# Reading an antibody interface on a DUF3052 family protein

We start with an antibody Fv that sits across a helix and the N-terminal strand of its target, a DUF3052 family protein from Actinomycetes. The heavy chain covers the helix and runs along the strand, while the light chain meets the neighbouring loops.

The target sequence: MVAFHREYARLAGEAAGLVEDLADHAALWIAWPRRAAGHVSDITENGLREVFLPLGVVDVKVAALGEDWSGLKFVRRKENRTENRKENRTENQKEKRRS

The starting design: VH: EVQLVESGGGLVQPGGSLRLSCAASGFTVERYLMNWVRQAPGKGLEWVGEIFGPLPPSTTHYAESVKGRFTISRDDSKNSLYLQMNSLKTEDTAVYYCARIRSDFVFSSGGNYGMDPWGQGTTVTVSS VL: DIVMTQTPLSLSVTPGQPASISCKSSQSLEYPPGFSSLNWVLQKPGQSPQRLIYEASNRDSGVPDRFSGSGSGTDFTLKISRVEAEDVGVYYCMQTLSYLTFGQGTKLEIK

Residues are numbered sequentially along each chain, not by an antibody scheme. Heavy-chain CDR-H1 and CDR-H2 face the target helix from Arg10 to Asp21, and CDR-H3 pairs its backbone with target Val2 and Phe4. Light-chain CDR-L1 rests against target Phe4, Arg6, Pro33 and Trp69. Every structure and outcome here is computed rather than measured in an assay.

## 1. Heavy-chain L33Y and F52D

Predicted affinity after heavy-chain L33Y and F52D stands below that of the starting design, which remains the current lead. Originally, Leu33 lies against target Glu14 and Phe52 against target Arg10. An aspartate might seem a natural partner for arginine, but it gives up a broad aromatic surface. The variant cannot be placed reliably on the target, so we cannot trace the loss to a contact or to either mutation.

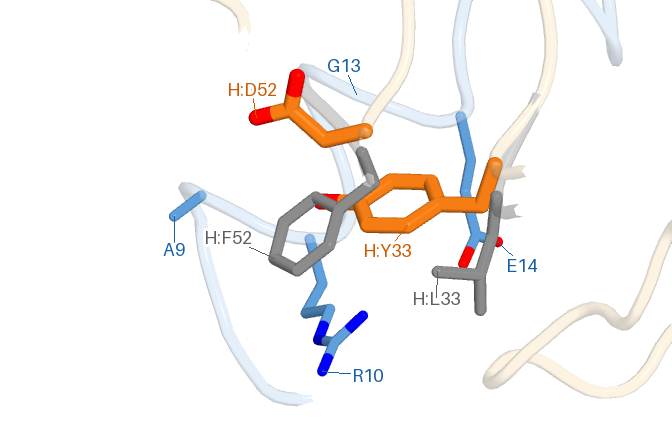
Heavy-chain L33Y and F52D, with old side chains gray, new ones orange, and target Ala9, Arg10, Gly13 and Glu14 blue. Throughout, dashed lines are the polar contacts of just the one model drawn; a bond that most other predictions lack is treated as absent in the text.

## 2. Heavy-chain G53A and F107M

The variant with heavy-chain G53A and F107M is predicted to bind more strongly, and we carry both forward. In CDR-H2, Gly53 only grazes target Gly13, whereas Ala53 forms a hydrogen bond with it, backbone to backbone. Perhaps the less flexible alanine steadies the loop.

In CDR-H3, Met107 preserves the backbone pairing with target Val2 and the contact with target Phe4. Elsewhere, heavy-chain Thr28 and Tyr32 lose hydrogen bonds to target Glu20 and Gly17, respectively. Because the mutations arrive together, neither gets sole credit.

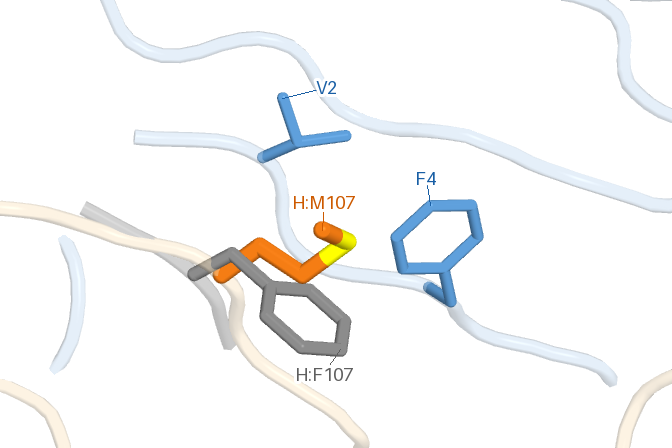
Heavy-chain F107M beside target Val2 and Phe4.

## 3. Heavy-chain D104V

The heavy-chain D104V variant's engagement with the target is expected to remain about steady, so we keep the current lead. Asp104 hydrogen-bonds to target His5 but sits near the negative charge of target Glu14. Valine removes both the bond and the repulsion, and nestles against target Ala3, His5 and Glu14. Along with some shifts in light-chain contacts, these effects may simply cancel.

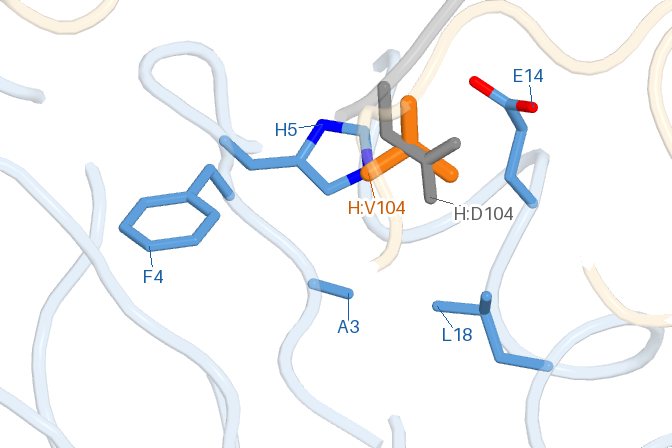
Heavy-chain D104V among target Ala3, His5, Glu14 and Leu18.

## 4. Light-chain Y31P

If light-chain Y31P is tested, we expect it to come out far ahead of the current lead, so we adopt it. Tyr31 touches target Arg6 and Pro33 and hydrogen-bonds to the backbone of target Val40. Proline retains only the packing and backbone hydrogen bond with target Arg6.

Now look at the neighbours. Light-chain Pro32 leaves target His39, Asp68 and Trp69, while light-chain Pro33 gains a backbone hydrogen bond to target Arg6 and contact with the target's own Pro33. Heavy-chain Arg102 also gains a bond to the backbone of target Glu14. Plausibly, three consecutive prolines hold CDR-L1 in a better-fitting shape.

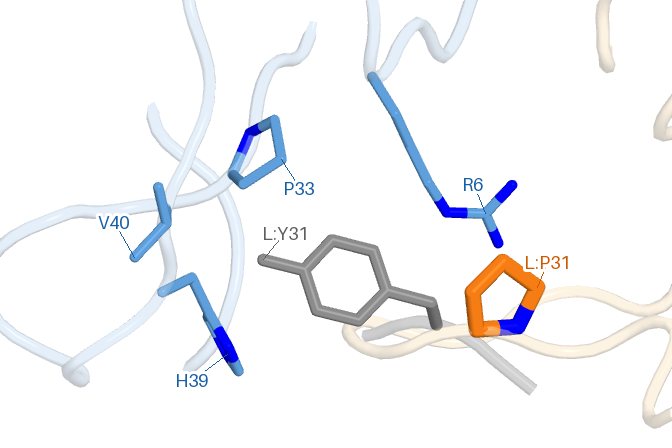
Light-chain Y31P with target Arg6, Pro33, His39 and Val40.

## 5. Heavy-chain R31N

Computed affinity after heavy-chain R31N stands above that of the current lead, and this mutation stays too. Both residues touch target Ala16 and pair with the backbone of target Gly17. By this step, however, Arg31 no longer has its original salt bridge to target Glu20. The shorter asparagine hydrogen-bonds to that glutamate, and heavy-chain Thr28 and Tyr32 recover the bonds lost in step 2. A compact polar group seems to let CDR-H1 settle onto the helix.

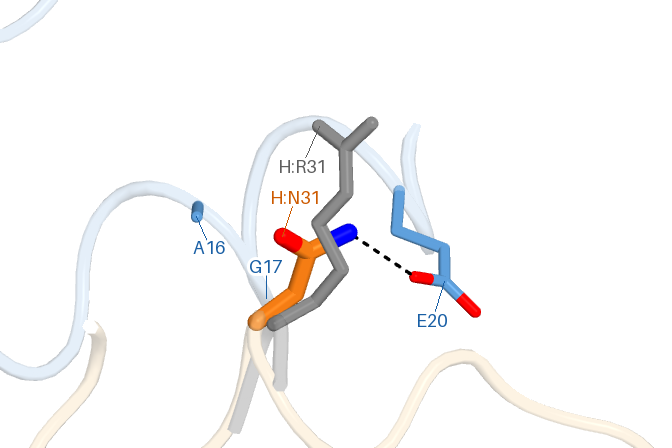
Heavy-chain R31N next to target Ala16, Gly17 and Glu20.

## 6. Heavy-chain R102H and light-chain P33Q

The variant combining heavy-chain R102H with light-chain P33Q is predicted to bind far less strongly, and we set it aside. In the current lead, heavy-chain Arg102 reaches target Leu18 and the backbone of target Glu14. Light-chain Pro33 fits against target Pro33, His39, Asp68 and Trp69. Histidine has less reach and glutamine less rigidity, but without a dependable model of the complex, either explanation is conjecture.

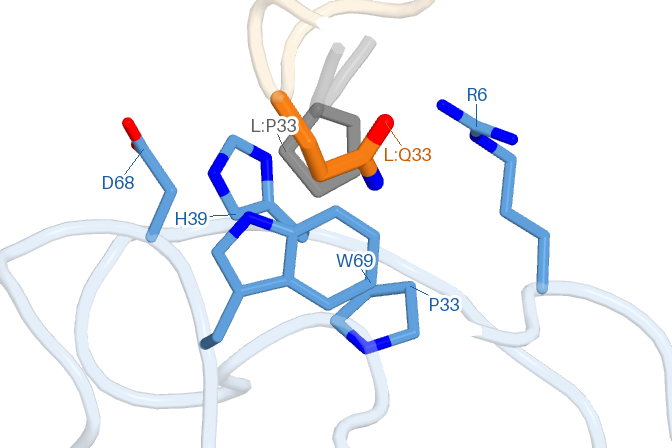
Light-chain P33Q with target Arg6, Pro33, His39, Asp68 and Trp69.

## 7. Heavy-chain S103K

With heavy-chain S103K, modelled engagement fades, so serine stays. Ser103 in CDR-H3 hydrogen-bonds through its side chain to both target Arg10 and Glu14. Lysine bonds to them only through its backbone and lies along the arginine, which loses its salt bridge to heavy-chain Glu50. A long, positive side chain probably disturbs a network that a small hydroxyl fits neatly.

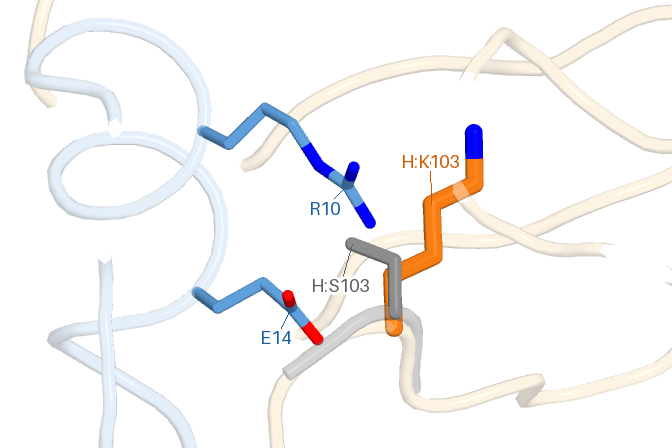
Heavy-chain S103K beside target Arg10 and Glu14.

## 8. Heavy-chain Y32H and R102H

Tested together, heavy-chain Y32H and R102H are expected to fall far behind the current lead, and we keep neither. Tyr32 hydrogen-bonds to target Asp21 and the backbone of target Gly17; His32 exchanges these bonds for one to target Glu20 and covers less of the helix. His102 loses arginine's hold on target Glu14 and Leu18. Both histidines look too short for the job, though we cannot divide the blame.

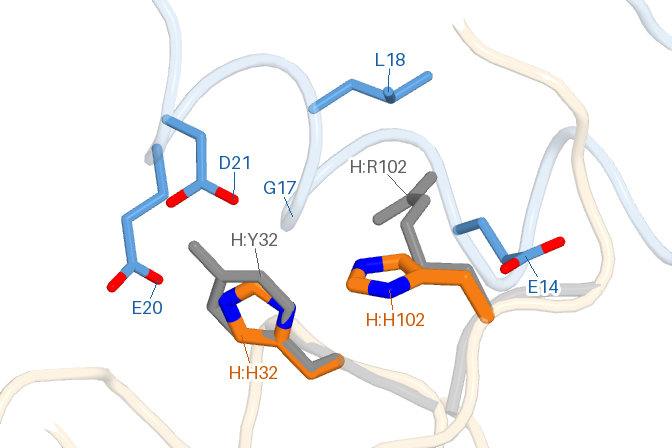
Heavy-chain Y32H and R102H along target Glu14, Gly17, Leu18, Glu20 and Asp21.

## 9. Light-chain P33Y

Predicted affinity after light-chain P33Y stands far below that of the current lead, which we retain. Tyrosine still touches the same target patch of Pro33, His39, Asp68 and Trp69. What disappears is the backbone hydrogen bonding from light-chain positions 31, 33 and 35 to target Arg6. This suggests that proline shapes the loop around that arginine, something a larger ring cannot replace.

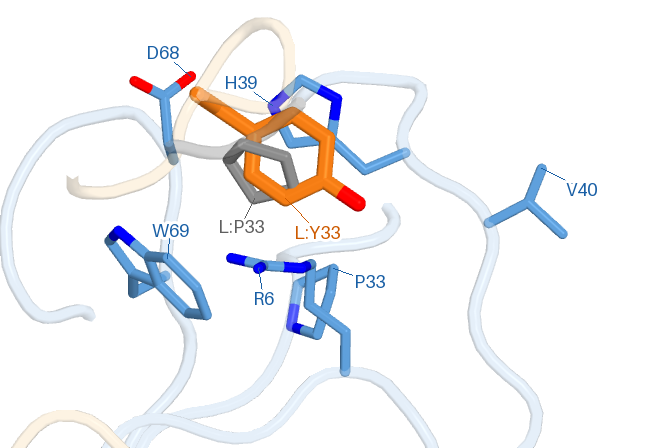
Light-chain P33Y among target Arg6, Pro33, His39, Asp68 and Trp69.

## 10. Light-chain P32R

The light-chain P32R variant is predicted to bind much less strongly, so we leave it behind. Pro32 makes only glancing contact with target Arg6, while the new arginine rests on target Trp69. Elsewhere, heavy-chain Leu55 loses touch with target Ala12. These contacts hardly explain so large a drop; the proline may matter mainly for loop shape.

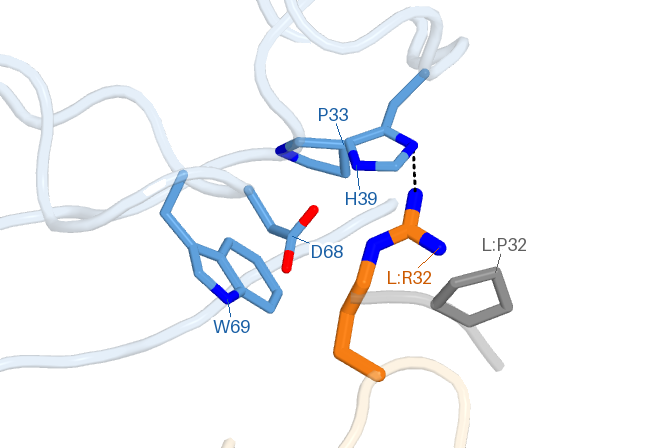
Light-chain P32R near target Pro33, His39, Asp68 and Trp69, with the old binder laid onto the new pose.

## 11. Light-chain P33E

The light-chain P33E variant's engagement is expected to weaken, and the current lead holds. Glutamate forms a salt bridge with target Arg6 and a backbone hydrogen bond to target Trp69. Yet light-chain positions 31, 33 and 35 again lose their backbone bonds to that arginine, although light-chain Gly34 gains one. Charge pairing may compensate in part, which would fit a smaller loss than with tyrosine.

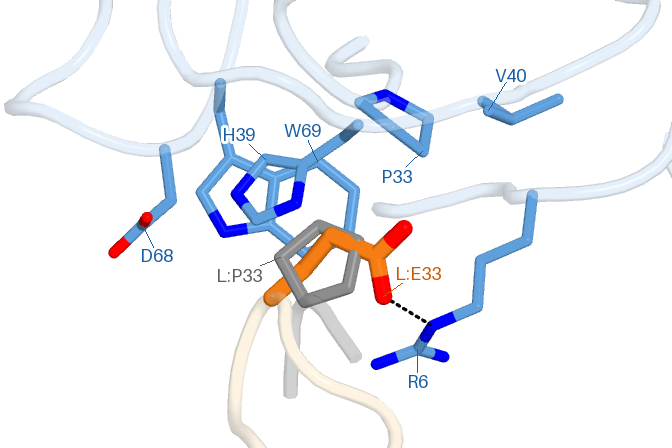
Light-chain P33E facing target Arg6, Pro33, His39 and Trp69.

## 12. Light-chain F35Y

If light-chain F35Y is tested, we expect it to finish about level with the current lead, so phenylalanine stays. Either ring lies against target Phe4, Arg6 and Trp69, and the backbone bond to that arginine survives. Tyrosine's hydroxyl adds a hydrogen bond to the backbone of target Phe4, which may only repay the cost of shedding water.

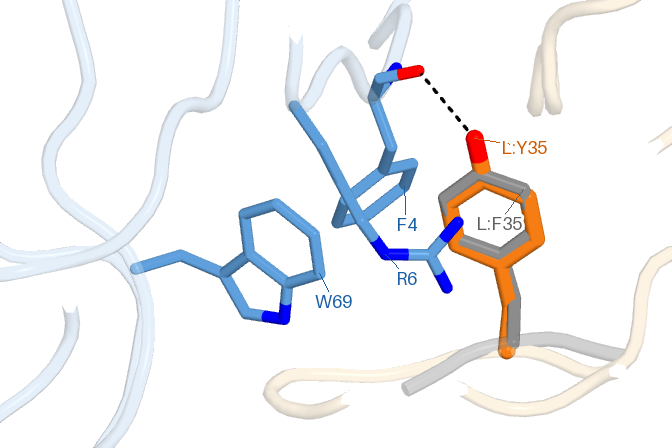
Light-chain F35Y beside target Phe4, Arg6 and Trp69.

## 13. Heavy-chain S103N and D104I

Computed affinity after heavy-chain S103N and D104I falls below that of the current lead, and we drop the pair. Asn103 lacks serine's side-chain bonds to target Arg10 and Glu14. Ile104 gives up the bond to target His5 and leans on target Leu18, which heavy-chain Arg102 and Val106 no longer touch. Steps 3 and 7 cast suspicion on position 103, but isoleucine could also be displacing its neighbours.

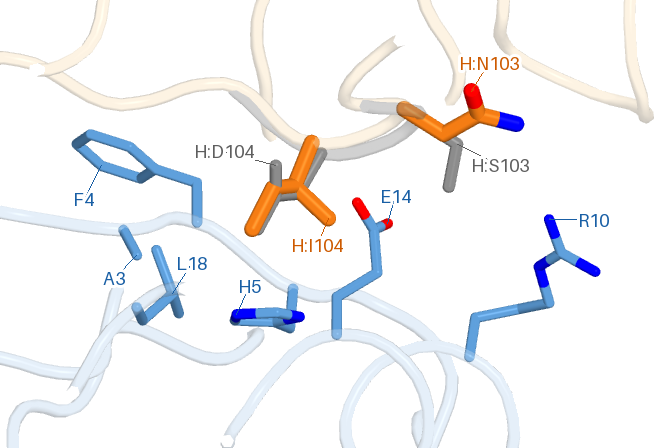
Heavy-chain S103N and D104I with target His5, Arg10, Glu14 and Leu18.

## 14. Heavy-chain Y32N

The heavy-chain Y32N variant is predicted to bind far more weakly, so tyrosine remains. Here position 32 changes alone. Tyrosine spreads across target Gly17, Glu20 and Asp21, supplying both packing and hydrogen bonds, whereas asparagine scarcely reaches the helix. A new salt bridge from heavy-chain Arg100 to target Asp21 apparently cannot replace the ring and its hydroxyl.

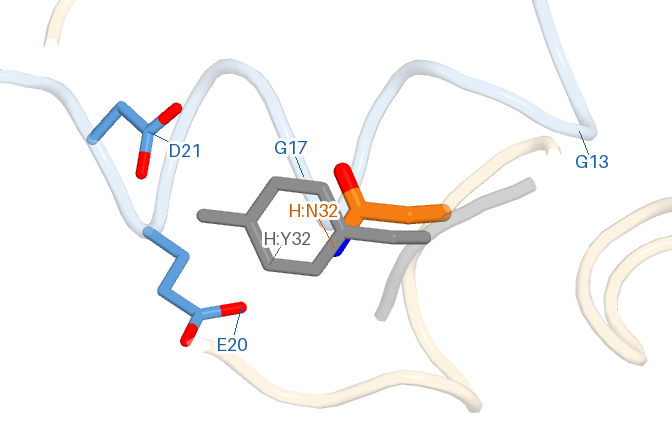
Heavy-chain Y32N opposite target Gly13, Gly17, Glu20 and Asp21.

## 15. Heavy-chain F27R and light-chain P33M

With heavy-chain F27R and light-chain P33M, predicted engagement fades sharply, and neither is kept. Heavy-chain position 27 only skims the target before and after, but nearby Thr28 and Tyr32 in CDR-H1 lose their bonds to target Glu20 and Gly17. Light-chain Met33 preserves proline's packing but loses its backbone bond to target Arg6. Both loops are disturbed, so either mutation could contribute.

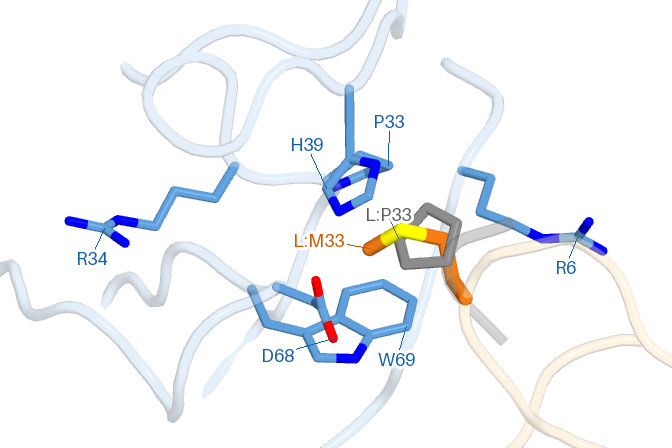
Light-chain P33M among target Arg6, Pro33, His39, Asp68 and Trp69.

## What this target wants from a binder

The best design overall comes from step 5. It carries heavy-chain R31N, G53A and F107M with light-chain Y31P, and its predicted binding is far stronger than that of the start.

Its sequence: VH: EVQLVESGGGLVQPGGSLRLSCAASGFTVENYLMNWVRQAPGKGLEWVGEIFAPLPPSTTHYAESVKGRFTISRDDSKNSLYLQMNSLKTEDTAVYYCARIRSDFVMSSGGNYGMDPWGQGTTVTVSS VL: DIVMTQTPLSLSVTPGQPASISCKSSQSLEPPPGFSSLNWVLQKPGQSPQRLIYEASNRDSGVPDRFSGSGSGTDFTLKISRVEAEDVGVYYCMQTLSYLTFGQGTKLEIK

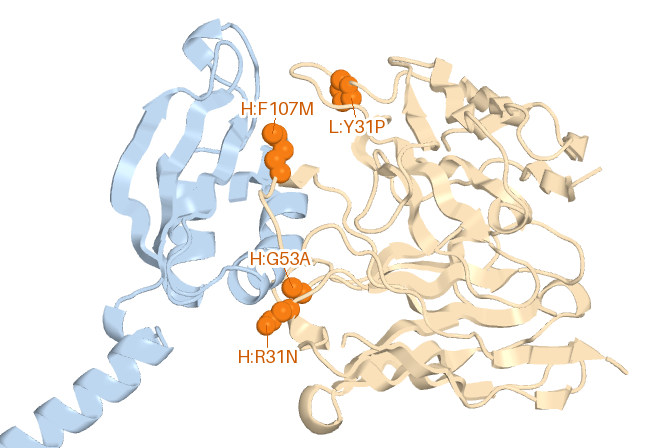
The whole final complex, with the target pale blue, the binder pale orange and side chains that differ from the start as orange spheres.

Along the helix, the predictions favor a compact asparagine at heavy-chain position 31 for target Glu20, and a tyrosine at 32 for target Gly17 and Asp21. They also favor the small hydroxyl of heavy-chain Ser103 between target Arg10 and Glu14, with heavy-chain Glu50 pairing with that arginine. Support for heavy-chain Leu33, Phe52, Ala53, Arg102 and Met107 comes only from paired mutations.

Along the strand, the favored design keeps the CDR-H3 backbone paired with target Val2 and Phe4. Around target Arg6, the predictions favor prolines at light-chain positions 31 to 33, apparently to present the loop's backbone for hydrogen bonding. There is room for phenylalanine or tyrosine at light-chain 35, and for aspartate or valine at heavy-chain 104.

The changes to avoid are shrinking heavy-chain Tyr32, enlarging heavy-chain Ser103 and replacing light-chain Pro32 or Pro33. At those positions, the new contacts we see do not make up for the predicted loss of fit.